User: The target is an L,D-transpeptidase from Cyanophyceae.

Target sequence: MNFWQVLATTTVITTLSTNLVQGAEMIATQTDETIGIGLKVYQVQLIDDNGQTVDTIRAVSGRAGKQTPSHKAGSQTPLPFGIYQFSMPGSVSHPGGEFGGAWSPIIPTFETGRSGIGLHYDPSAFKNNGQAGTAGCLATPTIEEREIMTQFIRAYKPTQITVRDSSLPNLPNRKPLSLPFTESL

Starting binder: QSEEEQQHMFLFLVHMMKEYADDKGGSEEDNELFKRLEEAFQKNPEKAVEKNRPALKEFIEIMKQGKKPSPEELEKFRKEMKKKVDQQ

Folding the sequences together gives this model.
């Protein structure tokens, strides 16, 4: 064996160690805070290509009185916890009417009975009309938050949204020893 | 309508049909249909759109007017799309 074969092997190892560039992402954390007639608030971090939170918005999911996430199709409960992929990264449809803006479909990366899930605006979030909330989509409760979400999706083209029940922020692997757990979202 | 917009609106139509069905109490048959439509789209979005283009174009026209489809229109779309997915 000669010296050049060792160098070629070292070069291959170096190229295999390159990190995949993670795109922008969203993290929706279900909290115990409620709005309207008992819709649990999600704190949604909007995270850029560098892993920095550039904004935080609220969202809701599921119908009032049905606020425990489930995998059961037709339950009208919040979308299950887990990782979802954006079906069309960077694309937001404005289908008009009360649901205008921010429609961006997401697909579970896990097995579930739930379907037809996406991000949008819920004009019913603060209403007391017996039908407040969504059938399972994750939706902003205000038009202002809808616009922030729309601009983020179009500009940063997130590829994933994580939905979780923890109030704890996700811990970056390379953070200093400080505990992000003590920080509020 | 661009192909991207029609793909986007395919999934929105599935969402609206599911939301309407859920508001009526849902059914196992409808829930299975929505999963099958979504799976067909994931497998081949262009084919899913092409097979359902007449319903999609009508749905898009309604939505561009700022309207919601009526219950009767959503039921029509559901039947049309079920027929197409059952032919696979």
């Amino acid at each position: 064996m000669n010296f050049w074969q060792v160098l070629a092997t070292t070069t291959v190892i170096t190229t295999l160690s390159t990190n995949l560039v993670q795109g922008a992402e969203m993290i929706a954390t279900q909290t115990d805070e409620t709005i309207g007639i008992g819709l649990k608030v999600y704190q949604v971090q909007l995270i850029d290509d560098n892993g920095q939170t550039v904004d935080t918005i609220r969202a809701v999911s599921g119908r009032a009185g049905k606020q425990t996430p489930s995998h059961k199709a037709g339950s009208q409960t919040p979308l299950p916890f887990g990782i979802y992929q954006f079906s069309m990264p960077g694309s937001v449809s404005h289908p008009g009417g009360e649901f205008g803006g921010a429609w961006s479909p997401i697909i579970p990366t896990f097995e579930t009975g739930r379907s037809g899930i996406g991000l949008h605006y819920d004009p019913s979030a603060f209403k007391n009309n017996g039908q407040a909330g969504t059938a399972g989509c994750l939706a902003t409760p205000t038009i202002e938050e809808r616009e922030i979400m729309t601009q983020f999706i179009r500009a940063y083209k997130p590829t994933q949204i994580t939905v979780r029940d923890s109030s704890l922020p996700n811990l970056p692997n390379r953070k200093p020893l400080s505990l992000p757990f003590t920080e509020s979202l | 309508q661009s192909e991207e917009e029609q793909q986007h609106m395919f999934l929105f139509l599935v969402h609206m049909m599911k939301e309407y069905a859920d508001d009526k109490g849902g059914s196992e048959e409808d829930n299975e249909l929505f999963k099958r439509l979504e799976e067909a789209f994931q497998k081949n979005p262009e084919k899913a759109v092409e097979k359902n283009r007449p319903a999609l174009k009508e749905f898009i026209e309604i939505m561009k007017q700022g309207k919601k489809p009526s219950p009767e229109e959503l039921e029509k779309f559901r039947k049309e799309m079920k027929k197409k997915v059952d032919q696979q």

All structures and binding effects here are model predictions, not experimental findings.

What would you expect from proline in place of the binder's Leu11 and proline in place of Gly66?

Advisor: Expect far weaker binding, with no reliable pose. Leu11, in the first helix, rests against the target's Pro105, while loop residue Gly66 only grazes the target's Gly97. Proline lacks the backbone NH a helix needs, so position 11 is the likelier culprit.

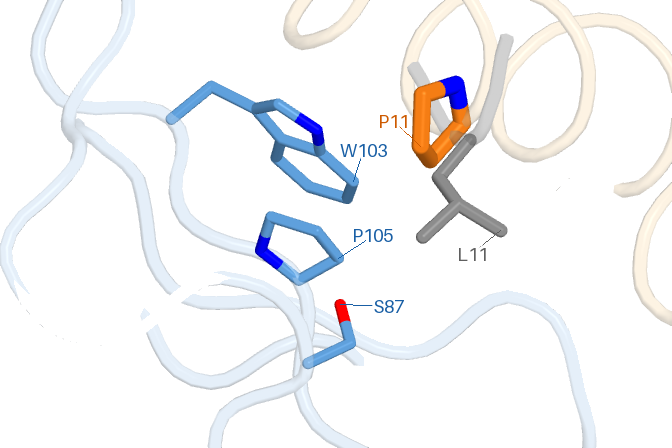
Proline in place of Leu11 near the target's Trp103 and Pro105, with the old side chain gray, the new one orange and target residues blue. Throughout, dashed lines are the polar contacts of just the one model drawn; the text follows the consensus of the predictions, so the two can differ.

User: Assume leucine in place of Asp22 and aspartate in place of Glu38. Is binding predicted to drop?

Advisor: Yes, it's predicted to drop. Leu22 keeps the target's Gly74 but loses Gln76. In the second helix, Asp38 still hydrogen-bonds to the backbone of the target's Gly116 but seems too short to reach Ile107. New polar contacts from the binder's Lys18 and Lys35 apparently don't compensate.

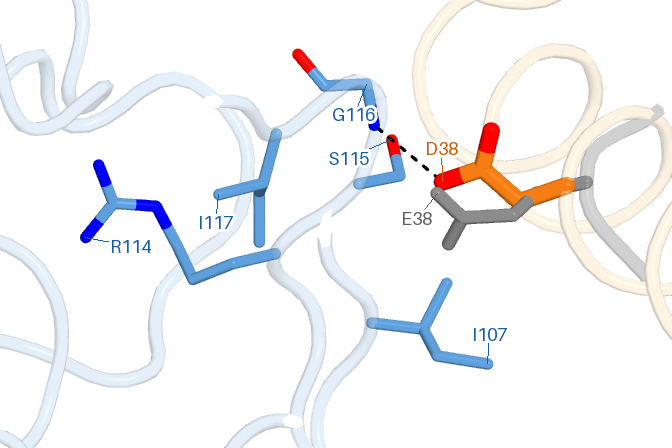
Aspartate in place of Glu38, with the target's Ile107, Ser115 and Gly116.

User: Can you tell me whether glycine in place of Met9, with phenylalanine in place of Glu38, damages the interface?

Advisor: Yes, predicted binding suffers badly, and no clear pose emerges. Met9 hardly touches the target, but glycine may loosen the first helix. Phenylalanine cannot make Glu38's side-chain hydrogen bond.

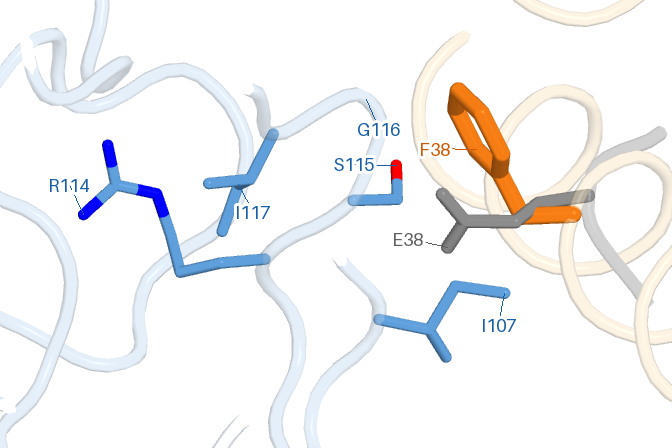
Phenylalanine in place of Glu38, with the target's Ile107, Ser115 and Gly116.

User: How do tyrosine in place of Phe12 and lysine in place of Glu19 change affinity?

Advisor: They lower the predicted affinity. Tyr12 keeps phenylalanine's contacts with the target's Pro95, Phe99 and Trp103. Lys19 leaves the target's Ala135 and pairs with Glu98, but brings positive charge near Arg63, which loses its salt bridge to the binder's Asp23. The charge reversal plausibly contributes.

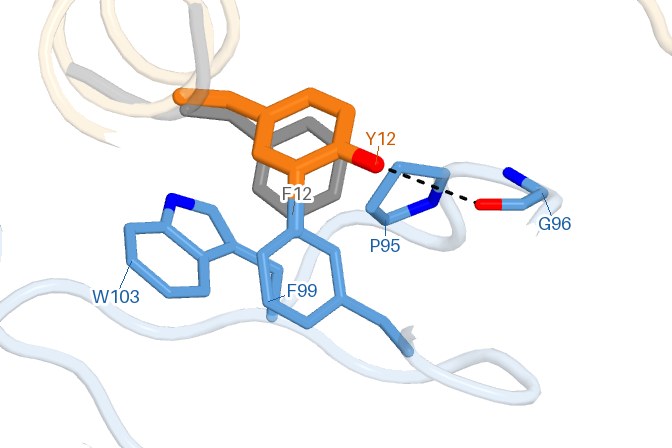
Tyrosine in place of Phe12, with the target's Pro95, Phe99 and Trp103.

User: State whether leucine in place of Phe12, with leucine in place of Glu38, is favourable for binding.

Advisor: Strongly unfavourable, by prediction. Leu12 touches the same target residues, though perhaps less snugly than a ring. Leu38 loses both the target's Ile107 and the Gly116 hydrogen bond, and the binder's Lys35 lets go of the target's Thr112 backbone.

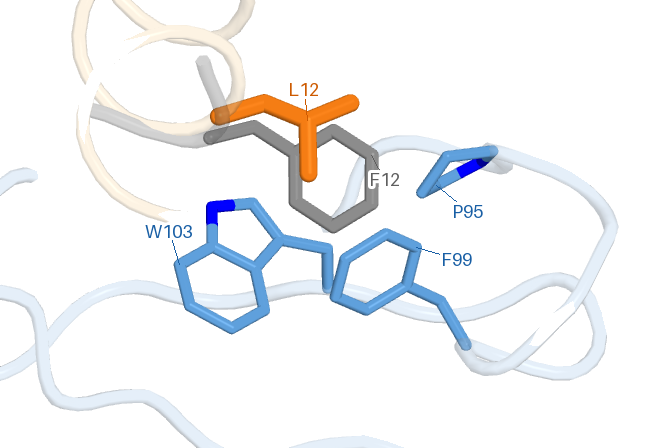
Leucine in place of Phe12, with the target's Pro95, Phe99 and Trp103.

User: Could valine in place of Gln42 and leucine in place of Gly66 weaken the interaction?

Advisor: Unlikely; they're predicted to strengthen it, and this mutant becomes the running best. Like glutamine, Val42 in the second helix lies against the target's Ile107, and a nonpolar side chain may suit that neighbour better. Leu66 only brushes the target's Gly96, Gly97 and Phe99, while the binder's Met63 gains contact with Phe99.

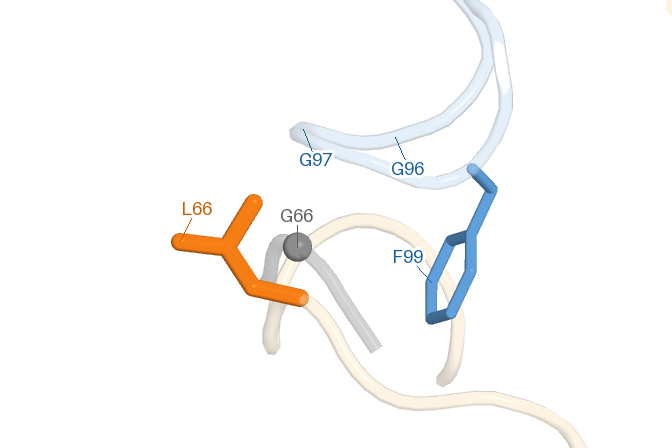
Leucine in place of Gly66, with the target's Gly96, Gly97 and Phe99.

User: What would you expect from leucine in place of Gln7 and leucine in place of His8?

Advisor: Expect much weaker binding, without a dependable pose. Both first-helix residues lean on the target's Met88, and His8 also touches Val92 and Ser93 and hydrogen-bonds to Ser91. The mutant removes two polar side chains at once, so neither edit can be blamed alone.

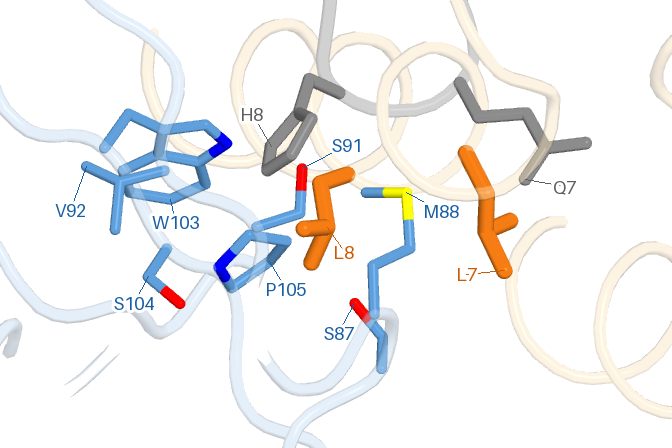
Leucines in place of Gln7 and His8, laid onto the earlier pose, with the target's Met88, Ser91 and Trp103.

User: Assume leucine in place of Gln7 and alanine in place of Gly26. Is binding predicted to drop?

Advisor: Yes, sharply, and the pose is again unresolved. Gly26 sits in a loop with no lasting target contact. The repeated Leu7 draws suspicion, although contacts don't explain why leucine would be unwelcome beside the target's Met88.

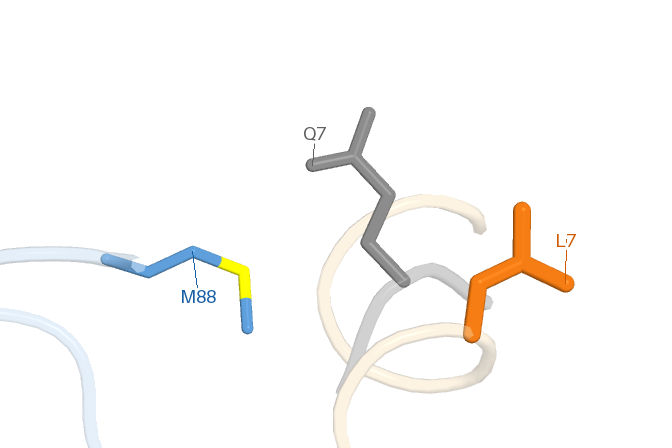
Leucine in place of Gln7, laid onto the earlier pose, with the target's Met88.

User: Does phenylalanine in place of His8, with tyrosine in place of Phe12, damage the interface?

Advisor: Yes, binding likely suffers greatly; no convincing pose is found. Both positions face the region around the target's Trp103, which two enlarged side chains might crowd.

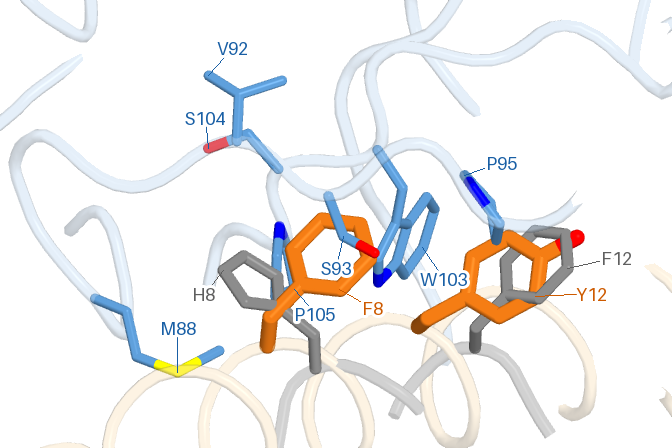
Phenylalanine in place of His8 and tyrosine in place of Phe12, laid onto the earlier pose, with the target's Met88, Pro95 and Trp103.

User: How do tyrosine in place of Phe12 and arginine in place of Lys67 change affinity?

Advisor: They probably lower it greatly, leaving the pose uncertain. Loop residue Lys67 only skims the target's Phe99. Every mutant with Tyr12 has lost ground, so its hydroxyl may suit the nonpolar patch poorly, though it always comes with another edit.

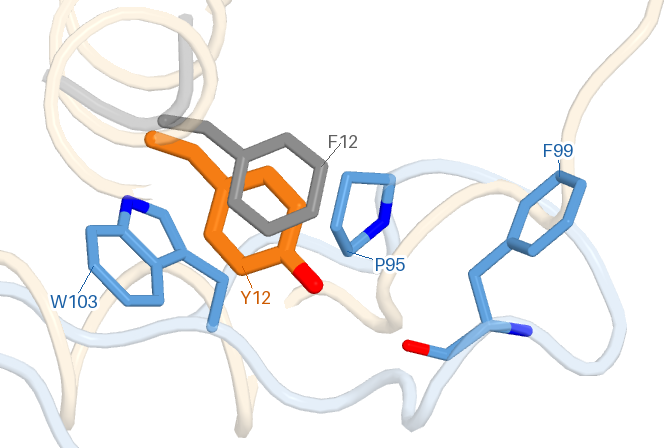
Tyrosine in place of Phe12, laid onto the earlier pose, with the target's Pro95, Phe99 and Trp103.

User: State whether leucine in place of His8, with glycine in place of Leu66, is favourable.

Advisor: Favourable, by prediction, and this is now the running best, keeping Val42 and restoring Gly66. Leu8 gives up the hydrogen bond to the target's Ser91 but retains Met88 and the backbone bond with Trp103, and adds Pro105. The binder's Phe12 and Met16 gain contact with the target's Phe99. Nonpolar packing seems enough at position 8, so the earlier Leu8 setback may reflect the accompanying Leu7 or Leu66.

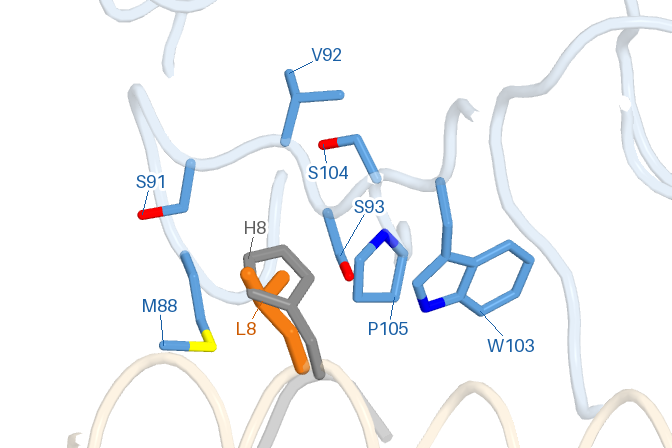
Leucine in place of His8, with the target's Met88, Ser91, Trp103 and Pro105.

User: Could tyrosine in place of Leu11 and isoleucine in place of Asn31 weaken the interaction?

Advisor: Yes, they likely weaken it severely, with no trustworthy pose. Tyrosine may be too bulky against the target's Pro105. Asn31, in the second helix, touches the target's Ala73, and its replacement could also matter.

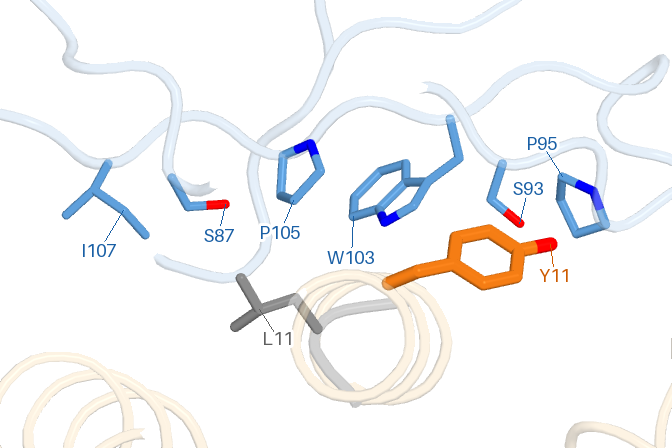
Tyrosine in place of Leu11, laid onto the earlier pose, with the target's Trp103, Pro105 and Ile107.

User: What would you expect from threonine in place of Asp22 and glutamine in place of Asp23?

Advisor: Expect weaker binding. Thr22 preserves the contacts with the target's Gly74 and Gln76, but neutral Gln23 loses the Arg63 salt bridge and the Gln76 hydrogen bond. The binder's Glu19 loses its own bridge to Arg63 too, suggesting this end of the first helix needs its negative charge.

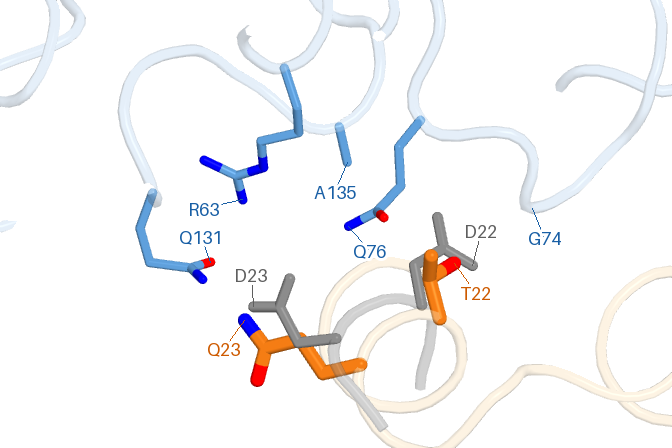
Threonine in place of Asp22 and glutamine in place of Asp23, with the target's Arg63, Gly74 and Gln76.

User: Assume leucine in place of Gln7 and arginine in place of Lys35. Is binding predicted to drop?

Advisor: Yes, a drop is predicted. This time Leu7 stays against the target's Met88. Arg35 loses lysine's hydrogen bond to the target's Thr112 backbone and scarcely meets Ser115, so positive charge alone seems insufficient there.

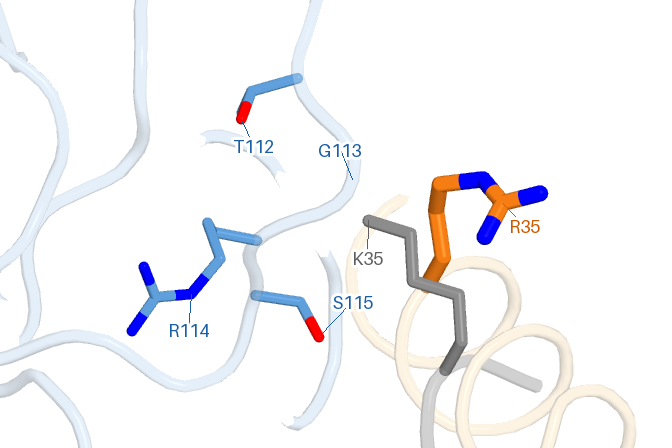
Arginine in place of Lys35, with the target's Thr112, Arg114 and Ser115.

User: Does aspartate in place of Glu4, with proline in place of Asp23, damage the interface?

Advisor: Yes, the predicted loss is large. The shorter Asp4 keeps the target's Met88 but loses the hydrogen bond to Ser91. Pro23 forfeits the bonds to the target's Arg63 and Gln76 and may distort the helix. Both ends of the first helix lose polar anchors.

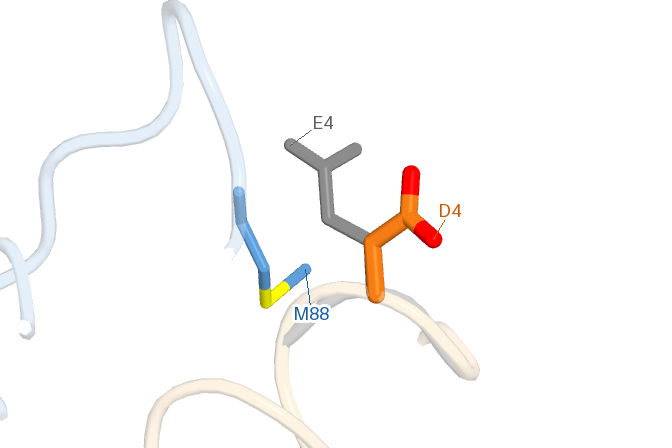
Aspartate in place of Glu4 beside the target's Met88, with the old binder laid onto the new pose.

User: How do methionine in place of Leu11 and alanine in place of Gly26 change affinity?

Advisor: They probably raise it, making this mutant the running best. Met11 keeps leucine's contact with the target's Pro105, and its flexibility may help neighbours settle: the binder's Leu8 gains the target's Val92, and Met9 gains Pro95. Ala26 still makes no stable target contact, so any benefit from it would be indirect.

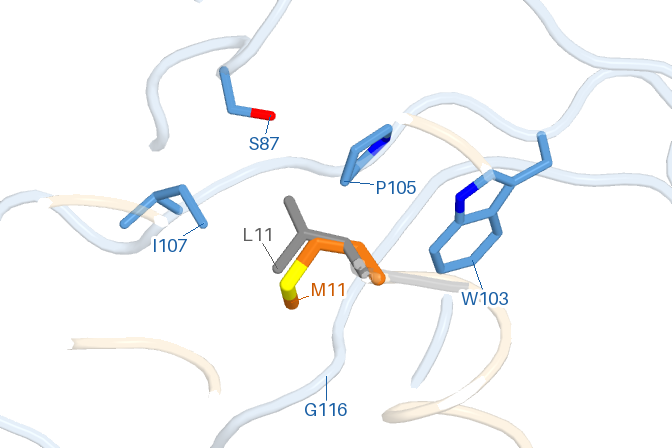
Methionine in place of Leu11, with the target's Trp103, Pro105 and Ile107.

User: Which design is best overall, and what does this target want?

Advisor: That last mutant, predicted to bind far better than the starting binder, with a confidently modelled interface. It carries Leu8, Met11, Ala26 and Val42.

Final binder: QSEEEQQLMFMFLVHMMKEYADDKGASEEDNELFKRLEEAFVKNPEKAVEKNRPALKEFIEIMKQGKKPSPEELEKFRKEMKKKVDQQ

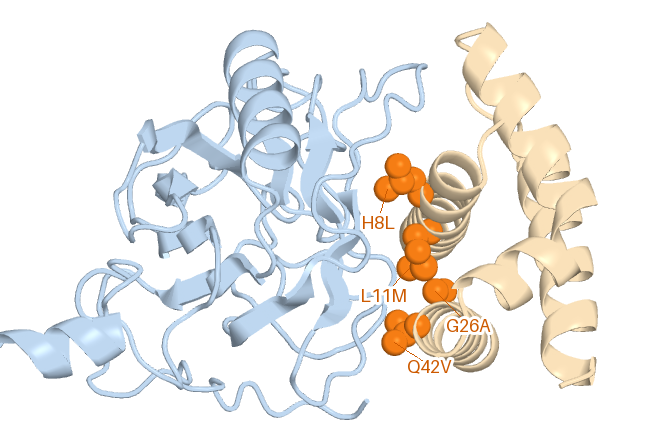
The final complex, with the target pale blue, the binder pale orange and side chains that differ from the start as orange spheres.

The predictions favor a nonpolar face on the first helix: leucine at 8 by the target's Met88 and Pro105, methionine at 11 against Pro105, and phenylalanine at 12 among Pro95, Phe99 and Trp103. On the second helix, they favor valine at 42 against the target's Ile107.

Around that face, they favor keeping the polar anchors: Glu4 to the target's Ser91, Glu19 and Asp23 to Arg63, Lys35 to the Thr112 backbone, and His15 and Glu38 to the Gly116 backbone. Reach seems to matter as well as charge.

They disfavor proline or glycine in the first helix, tyrosine at 11 or 12, leucine at 7, replacing Glu38, and removing negative charge near the target's Arg63. Because the edits come in pairs, each single-position preference remains an inference.